Side-chain swaps in a minibinder designed against ALG13

The target was the UDP-N-acetylglucosamine transferase subunit ALG13 from Ogataea.

Target sequence: MARQILATCGATVCFDRLIQYVLDKRFFALILRLGYDRLVVQYGKTAAGRELVEKLTSEYTVHDNVFTVNRLEVQLLAFDPDIVKKYTAQSDLVISHGGTGSVLDTLRCNKKLVVLINTELADNHQLEIAEAFEQEGVLEYVRGGFSEFLEVVERVNCREFEPLAIPEGKVVERIIWS

Starting binder sequence: MTHEEIKAFGQGRLAILEKLYPHVKEDKEQMGRLVNSFREIVENPDSSLDEVLNYFEAVLTFLAVQLEREEAAQ

Modelled complex:
Amino acid sequence: MARQILATCGATVCFDRLIQYVLDKRFFALILRLGYDRLVVQYGKTAAGRELVEKLTSEYTVHDNVFTVNRLEVQLLAFDPDIVKKYTAQSDLVISHGGTGSVLDTLRCNKKLVVLINTELADNHQLEIAEAFEQEGVLEYVRGGFSEFLEVVERVNCREFEPLAIPEGKVVERIIWS
Amino acid sequence: MTHEEIKAFGQGRLAILEKLYPHVKEDKEQMGRLVNSFREIVENPDSSLDEVLNYFEAVLTFLAVQLEREEAAQ
């Protein structure tokens, strides 16, 4: 059965730790062992992100932004305005930067979610929201290094998550617009 | 949008959260911290509109879940 992971930095920030982690051969080995055969990496629209991806993938034969490692197909993507429909909804597990929009999109699709916290950001706002949702049992986040990242990915893959009971959006929108 | 316009939209959303959770200033726990984090985002001139709106939606979702739990526990 084909299984896909989406790893996403969002559109506008180079999150070099996330890119380095998900393009690491040890990560490829882990997700192959877990039964995944497709990885989609959204690295964003920055020149720095593109340059890092090109450096980390220079040893592979990349054709149309796709390369293969053993049976793992890896697709590289700078940005897609339809990322939720084309990638989030088609994935079995999502690895996301801490951007609140990406977190909400994933939870609404009822997908397994690992949030990698960018400790180089000046504030804790993404951590606060990720910690709140983790306490609700709908995701796990990572603040630490690569070893913790791999452990969390494996744990999340094996865990059954209950969906968050998200209130009806139209009722909430009516309150906001009244 | 200008930064002034983004801040004004954020302030309106902050007022909604404070209306829904009037005791937020006394709350030192998670909900109080989340609303304070949103306030900081709104007041930061570098925040984008998307950042303000997405964070608002997340905090509102979490608040709605907490309020439903409190109502169910009665």

All structures and effects described here were computed, and none was confirmed by experiment.

Step 1. Swapping binder alanine 58 to tyrosine greatly lowered the predicted affinity relative to the parent sequence, meaning the best design so far. Ala58, in the binder's third helix, had rested against the target's Leu104 and Ile129. The tyrosine variant could not be placed reliably on the target, suggesting that this hydrophobic spot lacked room for a phenol ring. The swap was discarded.

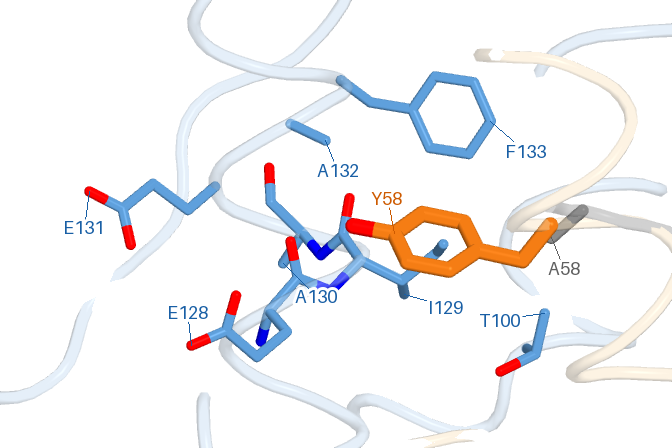
Binder alanine 58 (old side chain, gray) to tyrosine (new, orange), overlaid on the parent's pose near target Thr100, Ile129 and Phe133 (blue). In every panel, a dashed line is a polar contact in that particular model; the text goes by what most predictions agree on, which may be fewer bonds.

Step 2. For this binder, alanine 58 to tryptophan was predicted to hinder binding severely. Again the snug contact with target Leu104 and Ile129 gave way to an uncertain binding arrangement. The still larger indole ring probably kept the helix from settling onto the target, and alanine was retained.

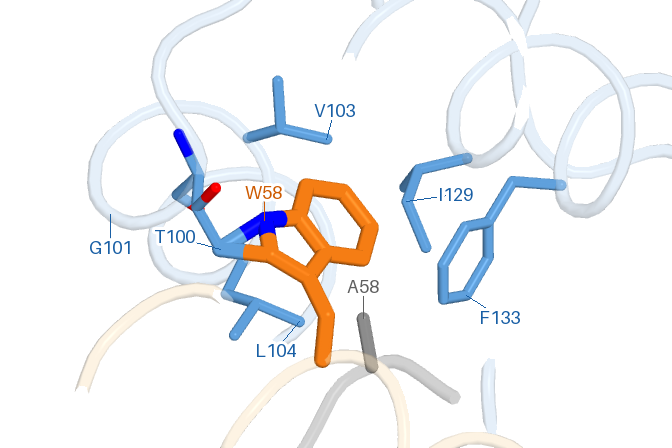
Binder alanine 58 to tryptophan, with target Leu104, Ile129 and Phe133.

Step 3. Asparagine 54 to phenylalanine gave much weaker computed binding. Both side chains, a turn before position 58, lay against target Thr100 and Gly101, so the ring found no new partner. Binder Glu51 also came close to target Asp123. Repulsion between these acids, or a poor fit of the ring, may have contributed. The swap was dropped.

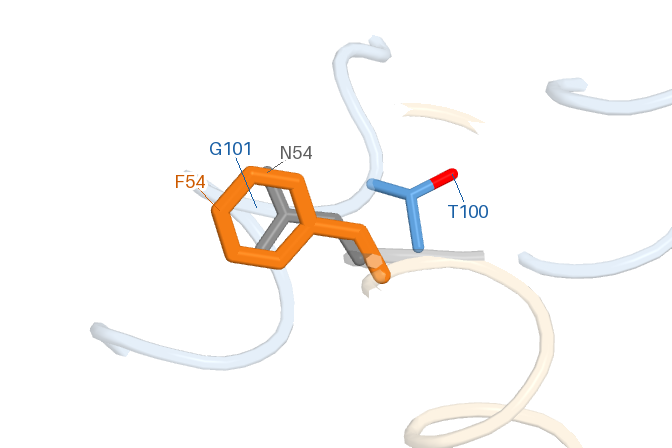
Binder asparagine 54 to phenylalanine, with target Thr100 and Gly101.

Step 4. Tyrosine 55 to tryptophan together with alanine 58 to leucine neither raised nor lowered the predicted affinity appreciably. Binder Trp55 kept tyrosine's contacts with target His125 and Ile129 and reached Thr100, but lost the hydrogen bond to the His125 backbone. Binder Leu58 added target Thr100 and Phe133 to alanine's partners. Position 58 thus seemed to accept a flexible aliphatic group, at least beside Trp55, although the extra contact brought no net gain. Neither swap was kept.

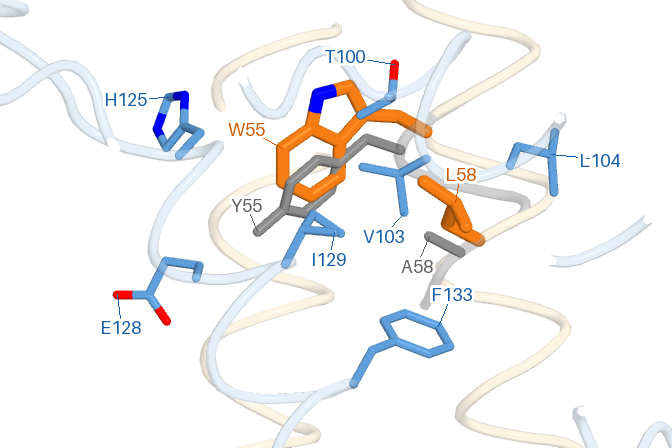
Binder tyrosine 55 to tryptophan and alanine 58 to leucine, with target Thr100, Leu104, His125, Ile129 and Phe133.

Step 5. Glutamate 57 to glutamine, paired with leucine 60 to valine, was binding-neutral in the prediction. In the third helix, binder Glu57 had touched target Leu104 and formed a salt bridge with Arg108, whereas glutamine offered Arg108 only a hydrogen bond. Valine gave up leucine's marginal contact with target Val172. Meanwhile, binder Leu67 met target Ile175 and binder Glu71 paired with target Arg174, possibly offsetting the losses. The parent sequence stood.

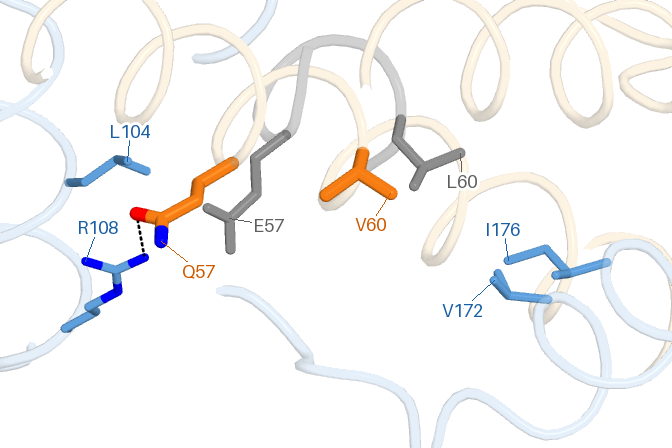
Binder glutamate 57 to glutamine and leucine 60 to valine, with target Leu104, Arg108 and Val172.

Step 6. Alanine 58 to tyrosine with leucine 60 to isoleucine produced far weaker computed binding. No dependable pose emerged to replace the contacts of Ala58 with target Leu104 and Ile129, or of Leu60 with Val172. Tyrosine alone had done the same in step 1, so it was the likely cause, and isoleucine did not rescue it. Both were discarded.

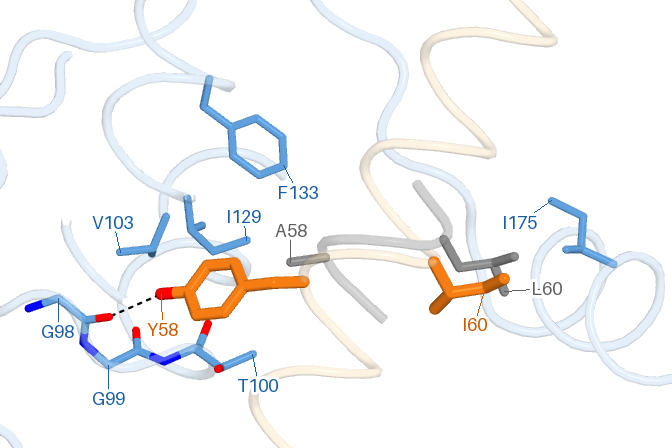
Binder alanine 58 to tyrosine and leucine 60 to isoleucine, with target Thr100, Ile129, Phe133 and Ile175.

Step 7. With phenylalanine 9 to leucine and glutamate 40 to aspartate, the predicted affinity stayed about level. Binder position 9, in the first helix, had no lasting target contact with either side chain. In the second helix, the shorter Asp40 only grazed target His125, to which glutamate had hydrogen bonded, while binder Thr61 gained contact with target Pro167. The hydrogen bond appeared dispensable here, but the pair was not adopted.

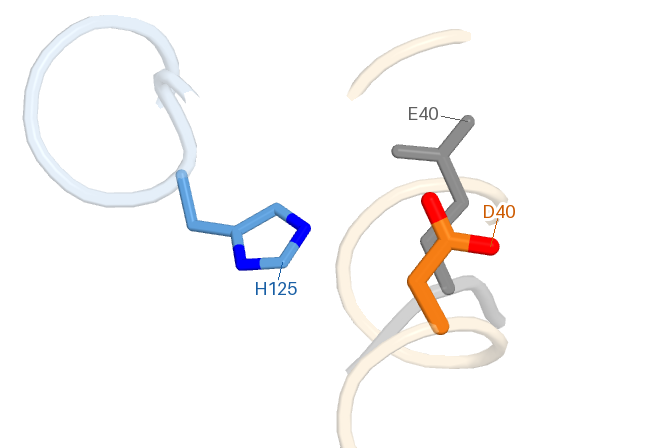
Binder glutamate 40 to aspartate, with target His125.

Step 8. Isoleucine 41 to valine was predicted to have little effect on binding. The smaller branched side chain still leaned on target His125 from the second helix. Binder Phe62 picked up target Phe133, while hydrogen bonds from binder Glu40 to His125 and binder Gln66 to target Glu136 disappeared. Valine evidently sufficed without offering an advantage, and isoleucine remained.

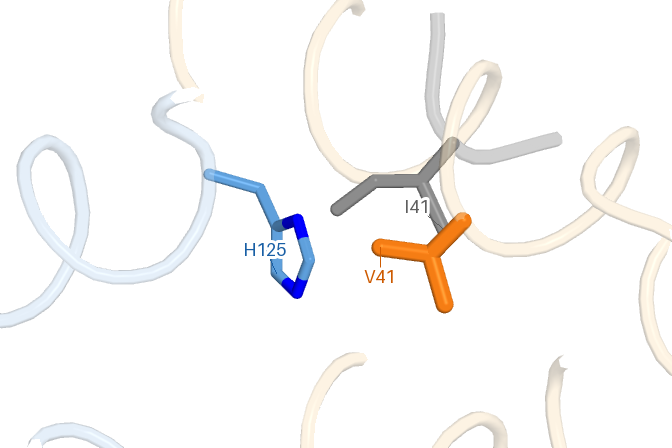
Binder isoleucine 41 to valine, with target His125.

Step 9. For alanine 64 to asparagine, the computed result was tighter binding. Ala64, in the third helix, had touched only Pro167 in a target loop. Asparagine kept that contact, hydrogen bonded to the proline's backbone and extended to target Val172. Binder Val65 also met target Leu164, although binder Gln66 lost its bond to Glu136. The longer side chain probably filled space that alanine had left open beside the loop. This variant became the parent sequence.

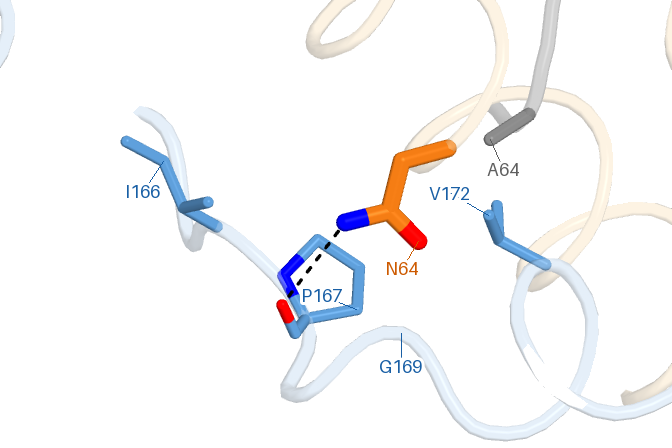
Binder alanine 64 to asparagine, with target Pro167 and Val172.

Step 10. Glutamine 30 to arginine raised the predicted affinity over the new parent sequence. From the second helix, binder Gln30 had touched target Ala132 and hydrogen bonded to Gln135. Arginine kept the Gln135 bond, lay along that residue, bonded to the Ala132 backbone and formed a salt bridge with Glu136. Binder Ala58 shifted from target Leu104 to Phe133, and binder Phe62 reached Ile129. A long cationic side chain plausibly suited this polar, acidic patch, and it was carried forward.

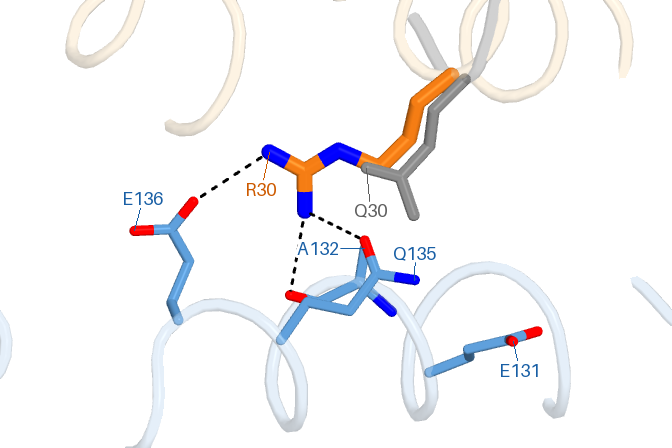
Binder glutamine 30 to arginine, with target Ala132, Gln135 and Glu136.

Step 11. Leucine 67 to methionine hindered binding in the model. Late in the third helix, both side chains contacted target Val171 and Ile175. With methionine, however, binder Thr61 left target Ile166 and binder Asn64 lost its bond to the Pro167 backbone, though Ala58 regained target Leu104. Branched leucine may have seated the helix against the loop better than flexible methionine did. Leucine was retained.

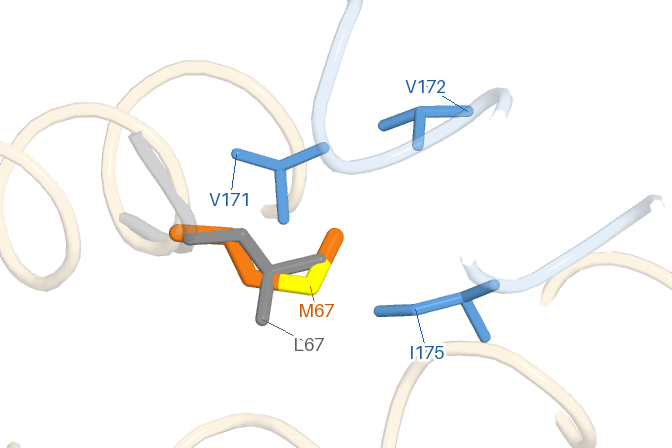
Binder leucine 67 to methionine, with target Val171 and Ile175.

Step 12. Asparagine 44 to aspartate left computed binding essentially unaltered. This binder loop position made no persistent contact with the target before or after, so the added charge presumably had nothing to act on. The swap was not kept.

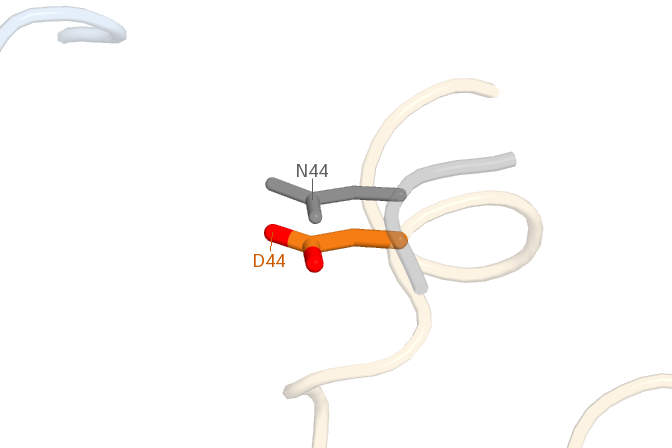
Binder asparagine 44 to aspartate, with no target residue near enough to be drawn.

Step 13. Phenylalanine 62 to leucine combined with asparagine 64 to glutamine increased the predicted affinity. In the third helix, binder Phe62 had spanned target Ile129, Ala132, Phe133 and Glu136, while leucine touched just Ala132 and Phe133. Binder Gln64 stayed against target Pro167 and Val172 without the backbone hydrogen bond.

Elsewhere, binder Leu20 replaced Ile16 against target Ile176, binder Ser37 bonded to target Glu128, Ala58 returned to target Leu104, and Arg30 lost its hydrogen bonds to target Ala132 and Gln135. These shifts suggested that the binder had settled differently, but this step could not separate the swaps. Both entered the parent sequence.

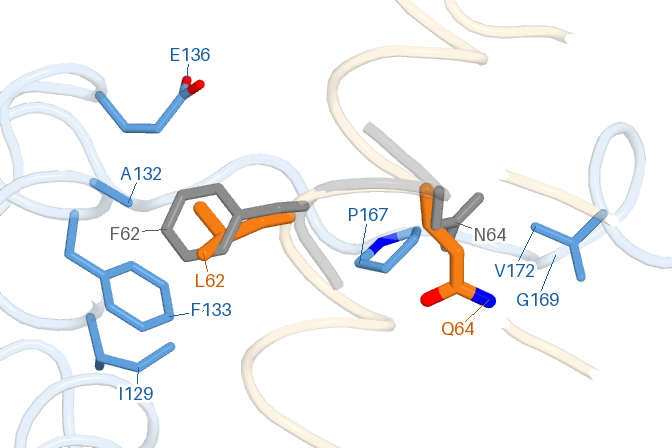
Binder phenylalanine 62 to leucine and asparagine 64 to glutamine, with target Ala132, Phe133, Pro167 and Val172.

Step 14. For this binder, aspartate 27 to asparagine was modelled as binding-neutral. The loop residue had made no regular target contact, but as asparagine it hydrogen bonded to target Gln135, as did binder Arg30. Binder Arg33 formed a salt bridge with target Glu128, while binder Ser37 lost its bond there. The new polar contacts may have repaid little more than the cost of displacing water. Aspartate stayed.

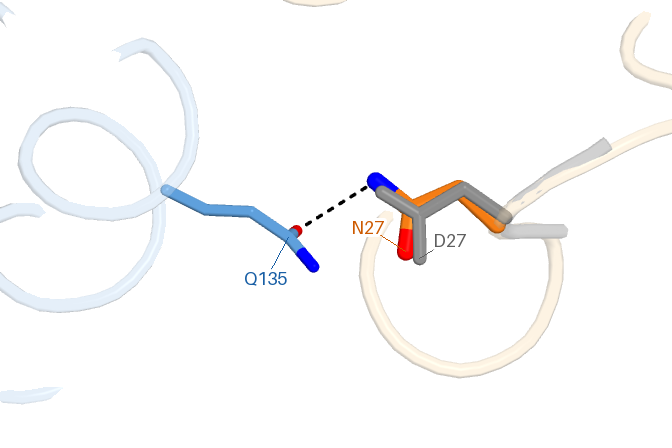
Binder aspartate 27 to asparagine, with target Gln135.

Step 15. Returning glutamine 64 to asparagine gave about the same computed binding. The hydrogen bond to the target's Pro167 backbone reappeared, and contact with Pro167 and Val172 persisted. Binder Ile16 replaced Leu20 at target Ile176, while binder Thr61 and Leu67 reached target Ile166 and Val171, respectively. Since either amide served, their shared reach to Val172 probably mattered more than the hydrogen bond, and Leu62 was the likelier source of the gain in step 13. Glutamine was retained.

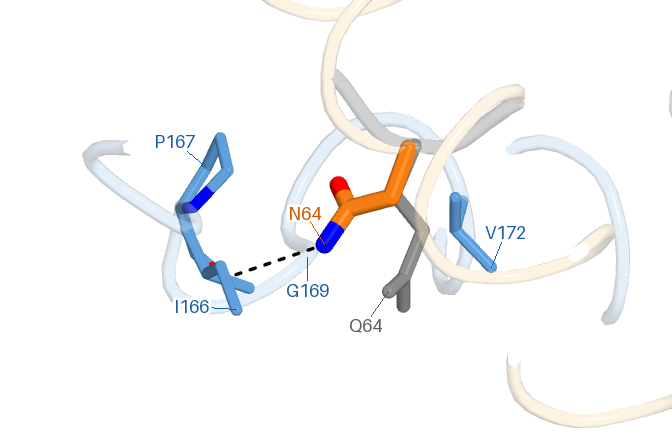
Binder glutamine 64 to asparagine, with target Pro167 and Val172.

Step 16. Glutamate 40 to asparagine with arginine 69 to methionine lowered the predicted affinity. Binder Glu40 had hydrogen bonded to target His125, and binder Arg69, near the end of the third helix, had formed a salt bridge with target Glu136. Neither replacement held a target contact, although binder Tyr55 gained Thr100. Because losing the Glu40 bond had been tolerated in steps 7 and 8, the missing salt bridge was the more plausible cause, but it was not tested alone. Both swaps were discarded.

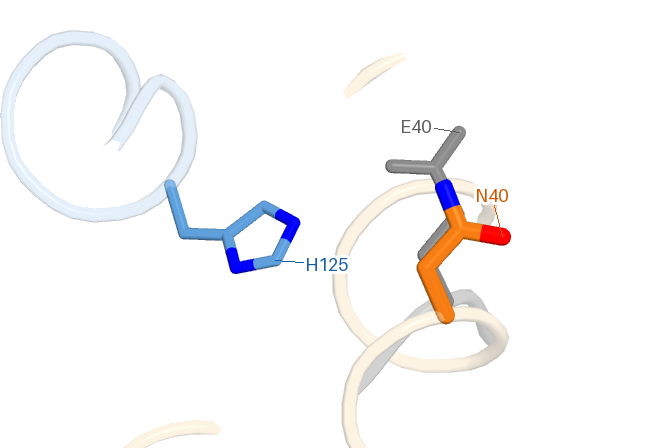
Binder glutamate 40 to asparagine, with target His125.

The best design was that of step 13, which carried Arg30, Leu62 and Gln64. It had a confidently modelled interface and was predicted to bind far better than the starting binder.

Final binder sequence: MTHEEIKAFGQGRLAILEKLYPHVKEDKERMGRLVNSFREIVENPDSSLDEVLNYFEAVLTLLQVQLEREEAAQ

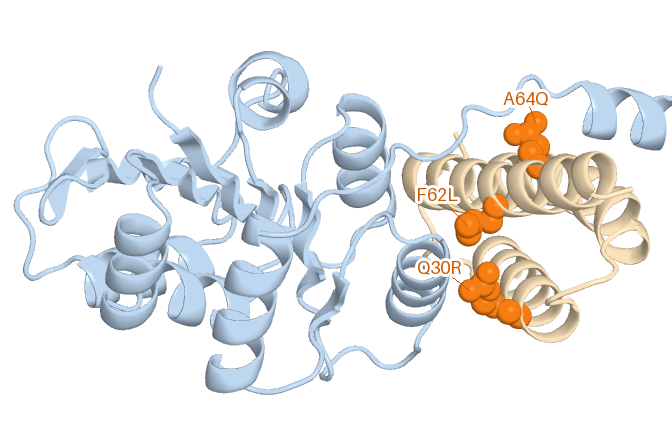
The final complex, with the target in pale blue, the binder in pale orange and side chains that differ from the start as orange spheres.

Overall, the predictions favored modestly sized hydrophobic side chains against target Leu104, Ile129, Ala132 and Phe133, with alanine at binder position 58 and leucine at 62. Target His125 was covered by binder Ser37, Ile41 and Tyr55. Beside target Pro167 and Val172, position 64 favored asparagine or glutamine over alanine. Leucine was preferred to methionine at 67, near target Ile175, a residue also contacted by binder Lys19, Leu20 and His23.

Around this core, the preferred design paired binder Arg69 with target Glu136, binder Glu57 with target Arg108 and binder Glu71 with target Arg174, although the Glu57 charge appeared replaceable. Arginine was favored at binder position 30, even though only its contact with target Ala132 persisted in the final model. The predictions argued against aromatic rings at binder positions 54 and 58, and against removing the charges at 40 and 69 together. Additional contacts or hydrogen bonds did not by themselves assure tighter predicted binding.